# Tuning a nanobody against a Streptomyces thioesterase

A phenylalanine near the N terminus of this Streptomyces thioesterase meets three aliphatic side chains of the starting nanobody. Around it lie beta strands, loops and helical segments with both nonpolar and charged residues. All structures and binding effects described here are predictions, and nothing has been measured.

Target sequence: MTFFTFECPIRWSDMDANGHVNNAVYARYLEETRVNMFADLVPSDPQERLRQNFVVSEQTMKFLQPLVYRTEPVAIVARVTGMKAVSFSLECEIQDDQATYLKASTLMAAYDSTQGRVRRLTAAERDSLSRFTECRDSLAA

Starting nanobody: QVQLQESGGGLVQAGGSLRLSCAASGSGFSRSVAGWYRQAPGKQREFVAISLVTTTEYAGSVKGRFTISRDNAKNTVYLQMNSLEPEDTAVYYCNVQQGRNQYWGQGTQVTVSA

Computed backbone of the complex, before any changes:
Amino acid sequence: MTFFTFECPIRWSDMDANGHVNNAVYARYLEETRVNMFADLVPSDPQERLRQNFVVSEQTMKFLQPLVYRTEPVAIVARVTGMKAVSFSLECEIQDDQATYLKASTLMAAYDSTQGRVRRLTAAERDSLSRFTECRDSLAA
Amino acid sequence: QVQLQESGGGLVQAGGSLRLSCAASGSGFSRSVAGWYRQAPGKQREFVAISLVTTTEYAGSVKGRFTISRDNAKNTVYLQMNSLEPEDTAVYYCNVQQGRNQYWGQGTQVTVSA
Repeated sequence: MTFFTFECPIRWSDMDANGHVNNAVYARYLEETRVNMFADLVPSDPQERLRQNFVVSEQTMKFLQPLVYRTEPVAIVARVTGMKAVSFSLECEIQDDQATYLKASTLMAAYDSTQGRVRRLTAAERDSLSRFTECRDSLAA
Repeated sequence: QVQLQESGGGLVQAGGSLRLSCAASGSGFSRSVAGWYRQAPGKQREFVAISLVTTTEYAGSVKGRFTISRDNAKNTVYLQMNSLEPEDTAVYYCNVQQGRNQYWGQGTQVTVSA
């Protein structure tokens, strides 16, 4: 069972008028996690990046405890929970040693932005994703 | 770089208990994923238990008998193994995950006699 871990900084400007991280900002934290998780798949050519893109098809977030600004990063733990020909699923948790703040499920589609179409996952993409899908027992939790 | 040192393995009779410890060197342990895997002779390494930063998960075969815990002040993860069975006989490996990296200990032998 293999996870990706990300130390996510919290910005002062992430707080809303209620004094907590705004609910919409959590989507940015999840995006930062994915960008870092798949950094090895980013082509150096900008046009190739558009052909080998990923888009969010669906995202569900459960807000469990409010997160407040602090100087220490929060941990984001991610794993791939499913993989198909043109898509994959992630599960993420935002935590520190005190609490779990958010649980999320995200469905990603492989996308060719130059053609505006869903595409198949490449062999390199499947290999990179499979580093985080090694254990069927992770689905039982 | 993270280096891992397991301890607490040994020989125990069926129904007995052992506590494994894994001390981690390096930084960032408190925000890492830590876990235990095992490998019996002639078998593939299998998942036993894992502690995300807060959340824990167990293999179905050990659920209710084994408990993973951690002490971040000591950079240590533990596996309390109760109601041990001969089928639990294996080399137990500590694993720590940080970013895209995994680190493994050398393993500690657990032998459960009938």

Numbering runs sequentially along each chain and follows no antibody scheme. Every mutation is in the binder, and each mutant is built from and compared with the working design, the best so far.

1. With p.Gln98Arg in CDR3, predicted affinity is essentially unchanged. Glutamine only grazes target Thr5, and arginine brushes Thr5 and Glu7 without forming a salt bridge. The working design keeps glutamine.

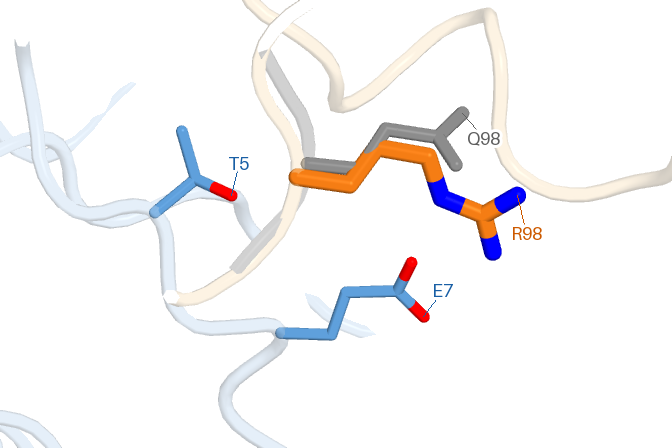
The p.Gln98Arg site beside target Thr5 and Glu7, with the old side chain gray, the new one orange and target residues blue. Each close-up shows one of several predicted models, with close polar atoms joined by dashes; the text counts only contacts that most of the models share.

2. The CDR1 mutation p.Arg31Ile weakens the modelled interaction. Arginine lies against target Glu7, Pro73 and Ala75 and forms a salt bridge with Glu7, whereas isoleucine finds no stable partner. Binder Thr54 and Thr55 also lose hydrogen bonds to target Gln95, so the cost may extend into CDR2. Arginine stays.

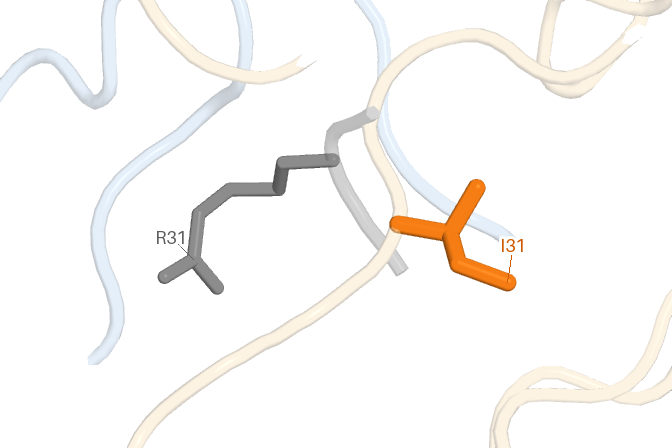
The p.Arg31Ile site, with the old binder superimposed on the new pose.

3. Predicted affinity decreases with p.Leu52Phe in CDR2. Leucine rests on target Phe3 and Val77; phenylalanine keeps Val77 but exchanges Phe3 for Thr5 and Gln95. Binder Arg31, Val33 and Ile50 also lose contacts, suggesting that the ring disturbs the surrounding fit. The mutation is dropped.

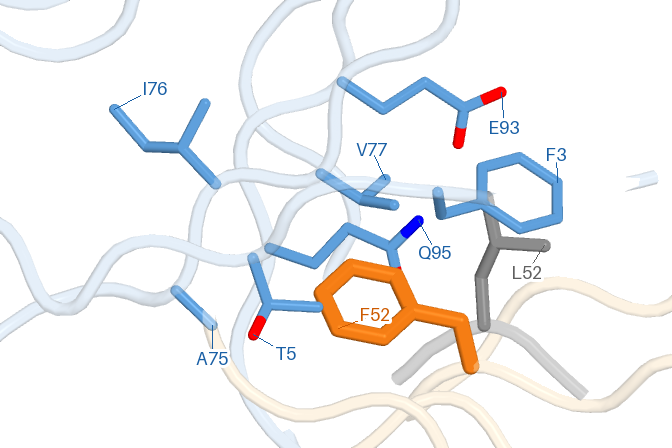
The p.Leu52Phe site among target Phe3, Thr5, Val77 and Gln95.

4. Shortening a CDR2 side chain through p.Ile50Val makes the modelled interaction stronger. Isoleucine touches target Met1 and Phe3, while valine touches only Phe3. The contacts alone do not explain the gain. Val50 enters the working design.

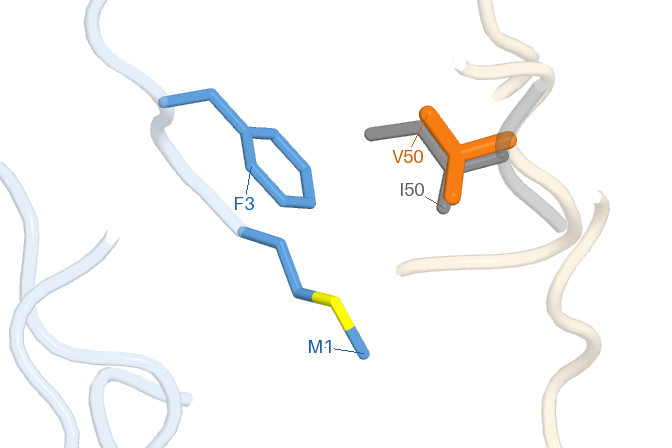
The p.Ile50Val site with target Met1 and Phe3.

5. The mutation p.Arg31Val leaves predicted affinity about level. Valine touches target Glu7 and Ala75 but gives up arginine's salt bridge and its contact with Pro73. Charge pairing therefore seems dispensable here, and isoleucine may have suffered more from losing contact altogether. The working design is unchanged.

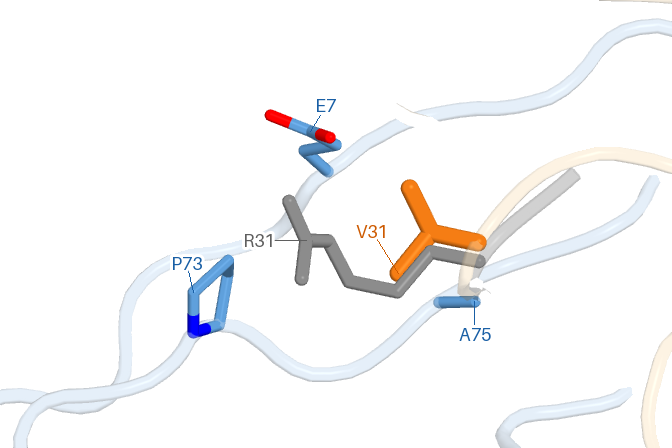
The p.Arg31Val site near target Glu7, Pro73 and Ala75.

6. In CDR3, p.Gln97His makes little difference to predicted affinity. Histidine preserves the contact with target Thr2 and the hydrogen bond to the Phe3 backbone, and adds packing against Phe3. That may offset the lost hydrogen bonds to the target Met1 backbone and between binder Gln102 and Thr2. Glutamine is retained.

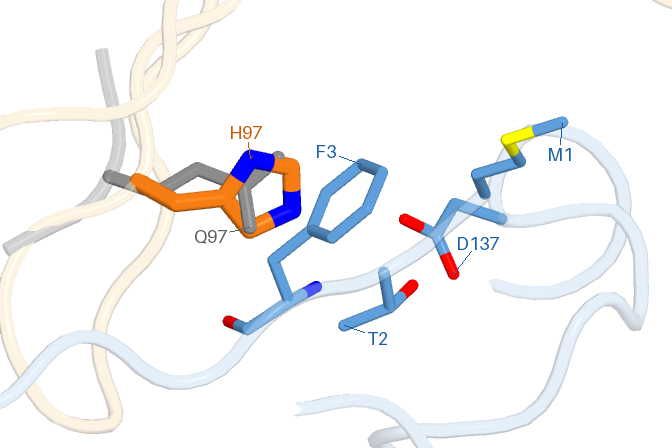
The p.Gln97His site alongside target Met1, Thr2 and Phe3.

7. The modelled interaction holds steady with p.Arg100Gly in CDR3. Arginine contacts target Phe4 and Phe132, pairs with Asp40 and hydrogen-bonds to the Met37 backbone; glycine hardly reaches the phenylalanines. Arginine also sits near target Arg131, so relief from charge repulsion may balance the losses. Glycine is not adopted.

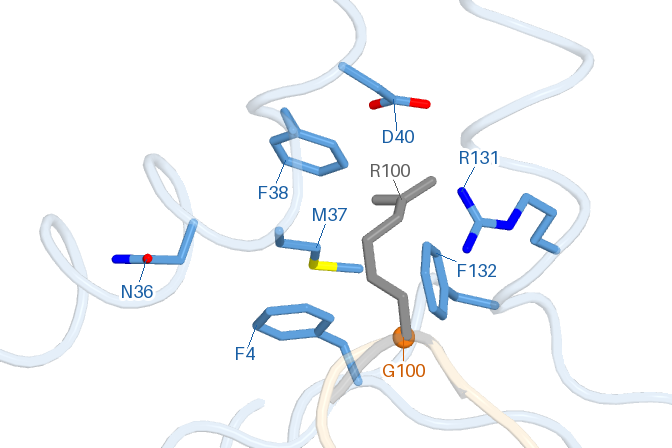
The p.Arg100Gly site with target Phe4, Met37, Asp40, Arg131 and Phe132.

8. Combining p.Arg31Gly/p.Val33Ser/p.Thr55Leu/p.Arg100Glu across the three CDRs sharply decreases predicted affinity. The original residues supply salt bridges to target Glu7 and Asp40, nonpolar contact with Phe3 and Val77, and hydrogen bonds to Glu93 and Gln95. The mutant cannot be placed reliably on the target, so its contacts are unknown and no single mutation can be blamed. All are discarded.

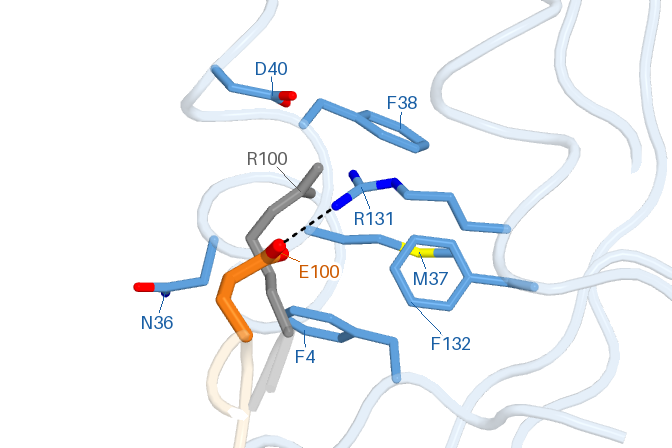
The p.Arg100Glu site with target Phe4, Met37, Asp40 and Arg131.

9. With p.Val33Phe in CDR1, the modelled interaction gets much weaker. Valine nestles against target Phe3, Thr5 and Val77, while the mutant has no dependable binding orientation. A plausible reading is that this space is too tight for an aromatic ring. Valine stays.

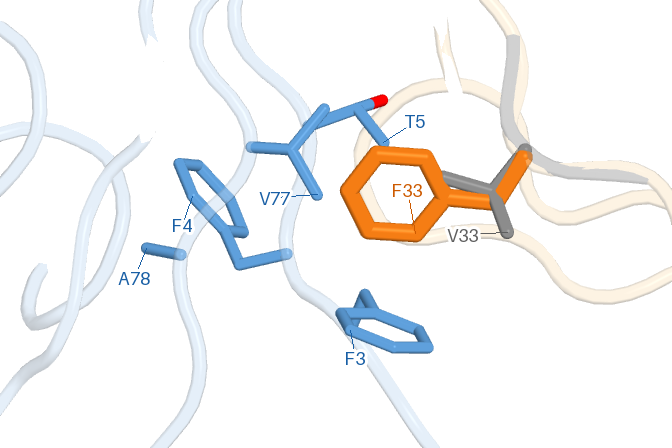
The p.Val33Phe mutant overlaid on the earlier design's pose, near target Phe3, Thr5 and Val77.

10. Predicted affinity falls with the CDR2 mutation p.Glu57Trp. Glutamate forms a salt bridge with target Arg79; tryptophan instead leans on Arg79 and Met1. The added packing apparently cannot replace the charge pair, and glutamate is kept.

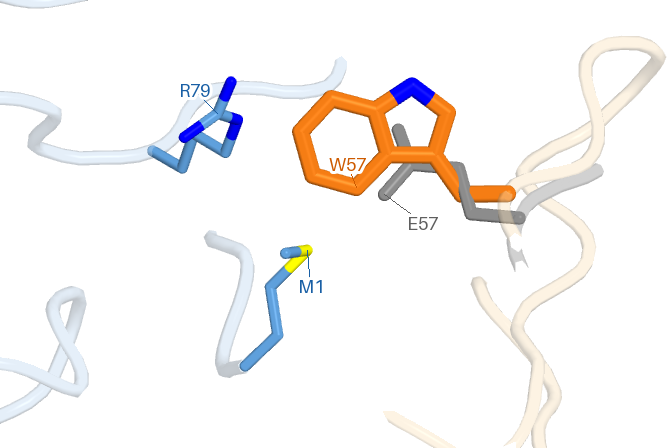
The p.Glu57Trp site beside target Met1 and Arg79.

11. Also in CDR2, p.Thr54Leu increases predicted affinity. The backbone hydrogen bond to target Gln95 survives, and packing spreads from Ala99 to include Gln95 and Asp97. Binder Val53 gains contact with target Ala75, although binder Thr55 loses its hydrogen bond to Glu93. Fuller coverage of the target loop probably helps, and Leu54 is carried forward.

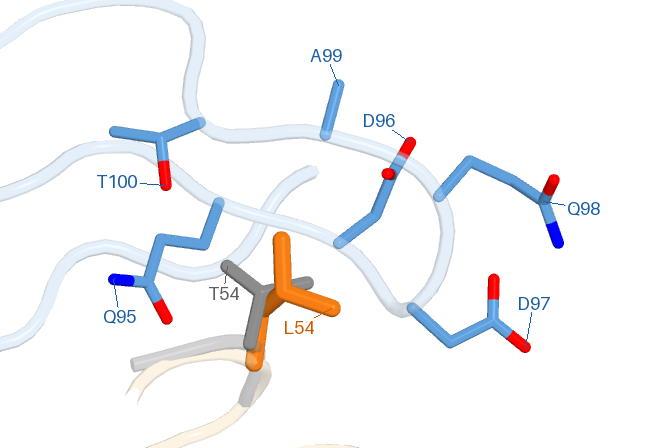
The p.Thr54Leu site with target Gln95, Asp97 and Ala99.

12. The CDR3 mutation p.Gly99Arg leaves the modelled interaction about as strong as before. Both residues hydrogen-bond to target Thr5 through their backbone. Arginine adds contact with target Phe4 and a hydrogen bond to Asn36 without evident benefit, suggesting that the main chain matters most here. Glycine remains.

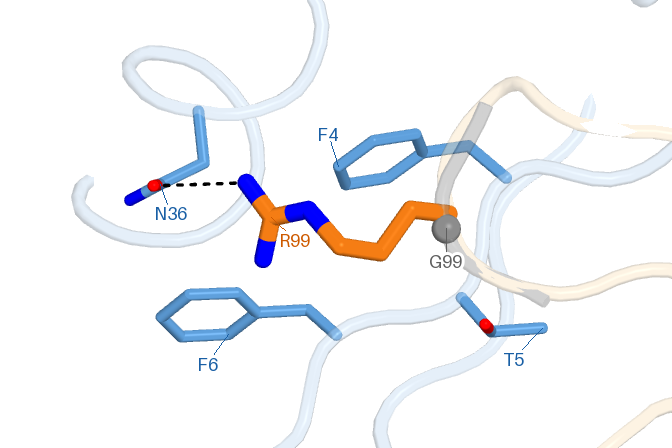
The p.Gly99Arg site near target Phe4, Thr5 and Asn36.

13. The modelled interaction gets stronger with p.Arg31Tyr. Tyrosine gives up the salt bridge but still covers target Glu7, Pro73 and Ala75, reaches Val74 and hydrogen-bonds to the Pro73 backbone. A broad ring with a polar tip appears to suit this patch better than a flexible charged chain. Tyr31 joins the working design.

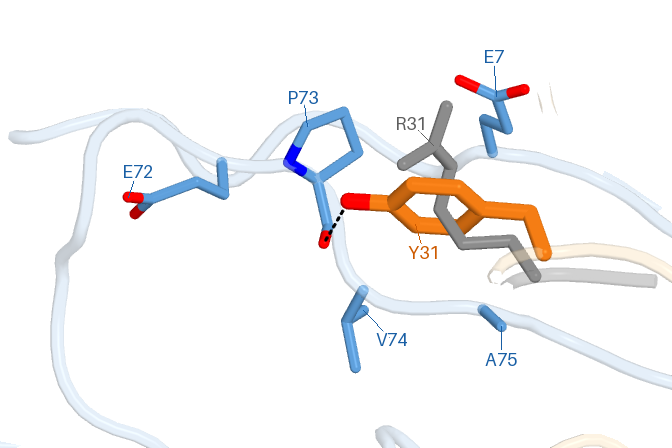
The p.Arg31Tyr site among target Glu7, Pro73, Val74 and Ala75.

14. For p.Val53Ile/p.Leu54Asn/p.Gln98Arg/p.Arg100Tyr, predicted affinity increases. In CDR2, Ile53 adds contact with target Val77, and Asn54 trades packing on target Asp97 for hydrogen bonds to its backbone and to Thr100. In CDR3, Arg98 now forms a salt bridge with target Glu7, perhaps because binder position 31 no longer claims that charge. Binder Tyr100 loses the salt bridge to target Asp40 but removes the like-charge pairing with Arg131. It lies against target Phe4, Met37, Arg131 and Phe132 and hydrogen-bonds to the Asn36 and Met37 backbones. Binder Tyr31, Val33 and Gln102 shed some packing. The whole set is adopted, though no mutation can be credited individually.

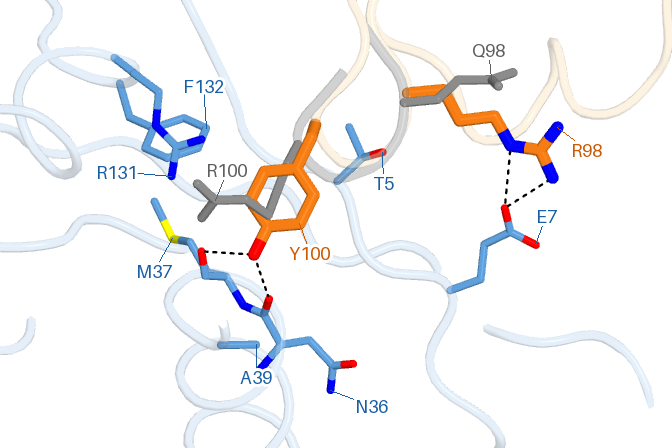
The p.Arg100Tyr/p.Gln98Arg sites with target Glu7, Asn36, Met37, Arg131 and Phe132.

15. Introducing p.Leu52Tyr weakens the modelled interaction. Tyrosine retains leucine's contacts with target Phe3 and Val77, and both it and binder Thr55 gain hydrogen bonds to Glu93. However, binder Ile53 loses its backbone hydrogen bond to target Gln95, and binder Asn54 loses packing on Gln95 and its bond to the Asp97 backbone. As with phenylalanine, the ring seems to unsettle its neighbours. Leucine stays.

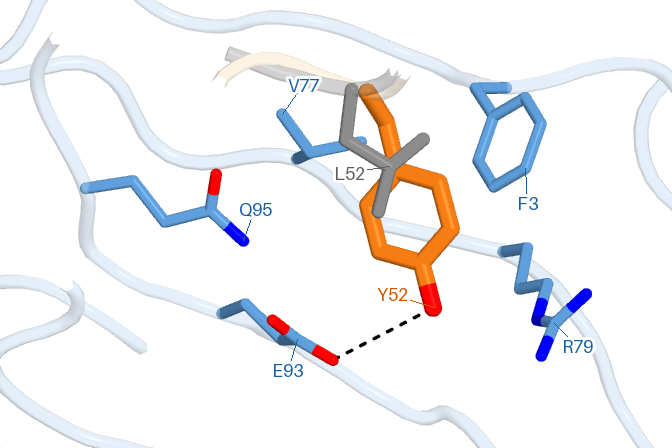
The p.Leu52Tyr site among target Phe3, Val77, Glu93 and Gln95.

16. Predicted affinity scarcely moves with p.Tyr100Ile. Isoleucine touches only target Phe4, abandoning tyrosine's hydrogen bonds and its contacts with the helices. Together with the glycine result, this suggests that the position contributes less than its contacts imply. The working design keeps tyrosine.

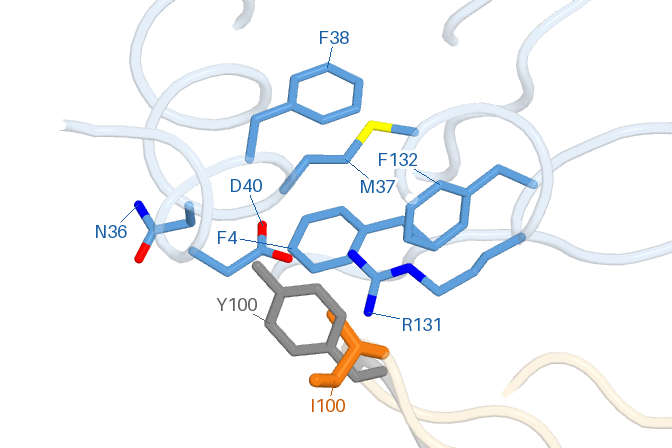
The p.Tyr100Ile site with target Phe4, Asn36, Met37, Arg131 and Phe132.

17. With p.Tyr31Phe/p.Val33Leu/p.Ile53Thr/p.Thr55Leu, the modelled interaction becomes far weaker. The mutations remove hydroxyls from residues that hydrogen-bond to target Pro73 and Gln95, add bulk beside Phe3, and put a polar group where isoleucine meets Ala75 and Val77. No trustworthy arrangement of the complex emerges, and the individual effects cannot be separated. The set is rejected.

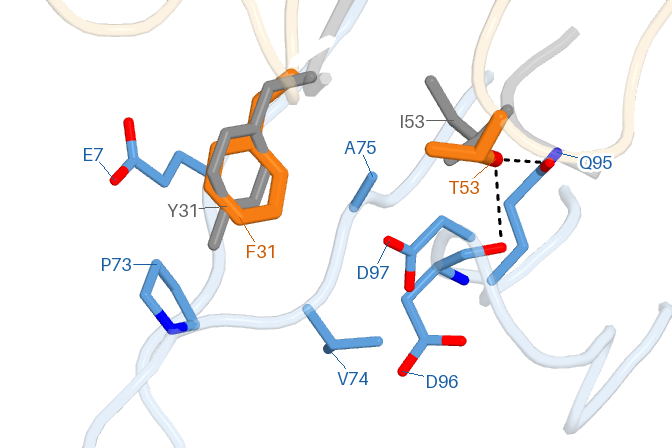
The p.Tyr31Phe/p.Ile53Thr sites near target Glu7, Pro73, Ala75 and Gln95.

The best design overall is mutant 14, whose predicted affinity is far higher than that of the starting nanobody and whose interface is modelled with confidence. It carries p.Arg31Tyr/p.Ile50Val/p.Val53Ile/p.Thr54Asn/p.Gln98Arg/p.Arg100Tyr.

Final sequence: QVQLQESGGGLVQAGGSLRLSCAASGSGFSYSVAGWYRQAPGKQREFVAVSLINTTEYAGSVKGRFTISRDNAKNTVYLQMNSLEPEDTAVYYCNVQRGYNQYWGQGTQVTVSA

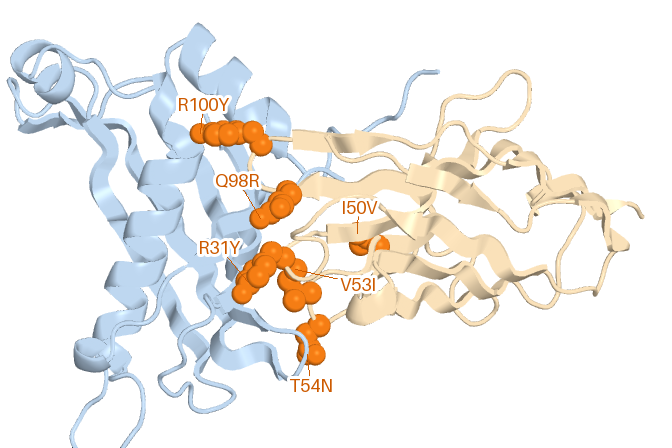
The whole final complex, with the target pale blue, the binder pale orange and side chains that differ from the start as orange spheres.

Against this target, the predictions favor compact aliphatic side chains over Phe3 and Val77, supplied by binder Val33, Val50, Leu52 and Ile53. Around that core, they favor a tyrosine at binder position 31 to cover target Pro73 and Ala75, and an acid at 57 to pair with target Arg79. Binder position 54 does well when it engages the target loop beyond Gln95, through leucine's packing or, within a combined change, asparagine's hydrogen bonds. In CDR3, Gln97 and the Gly99 backbone hold the target's N-terminal segment and Arg98 can pair with target Glu7, while position 100 tolerates quite different side chains.

The predictions disfavor aromatic rings at binder positions 33 and 52, isoleucine at 31, and tryptophan in place of the acid at 57. They also suggest judging each new contact by whether the neighbouring residues keep theirs.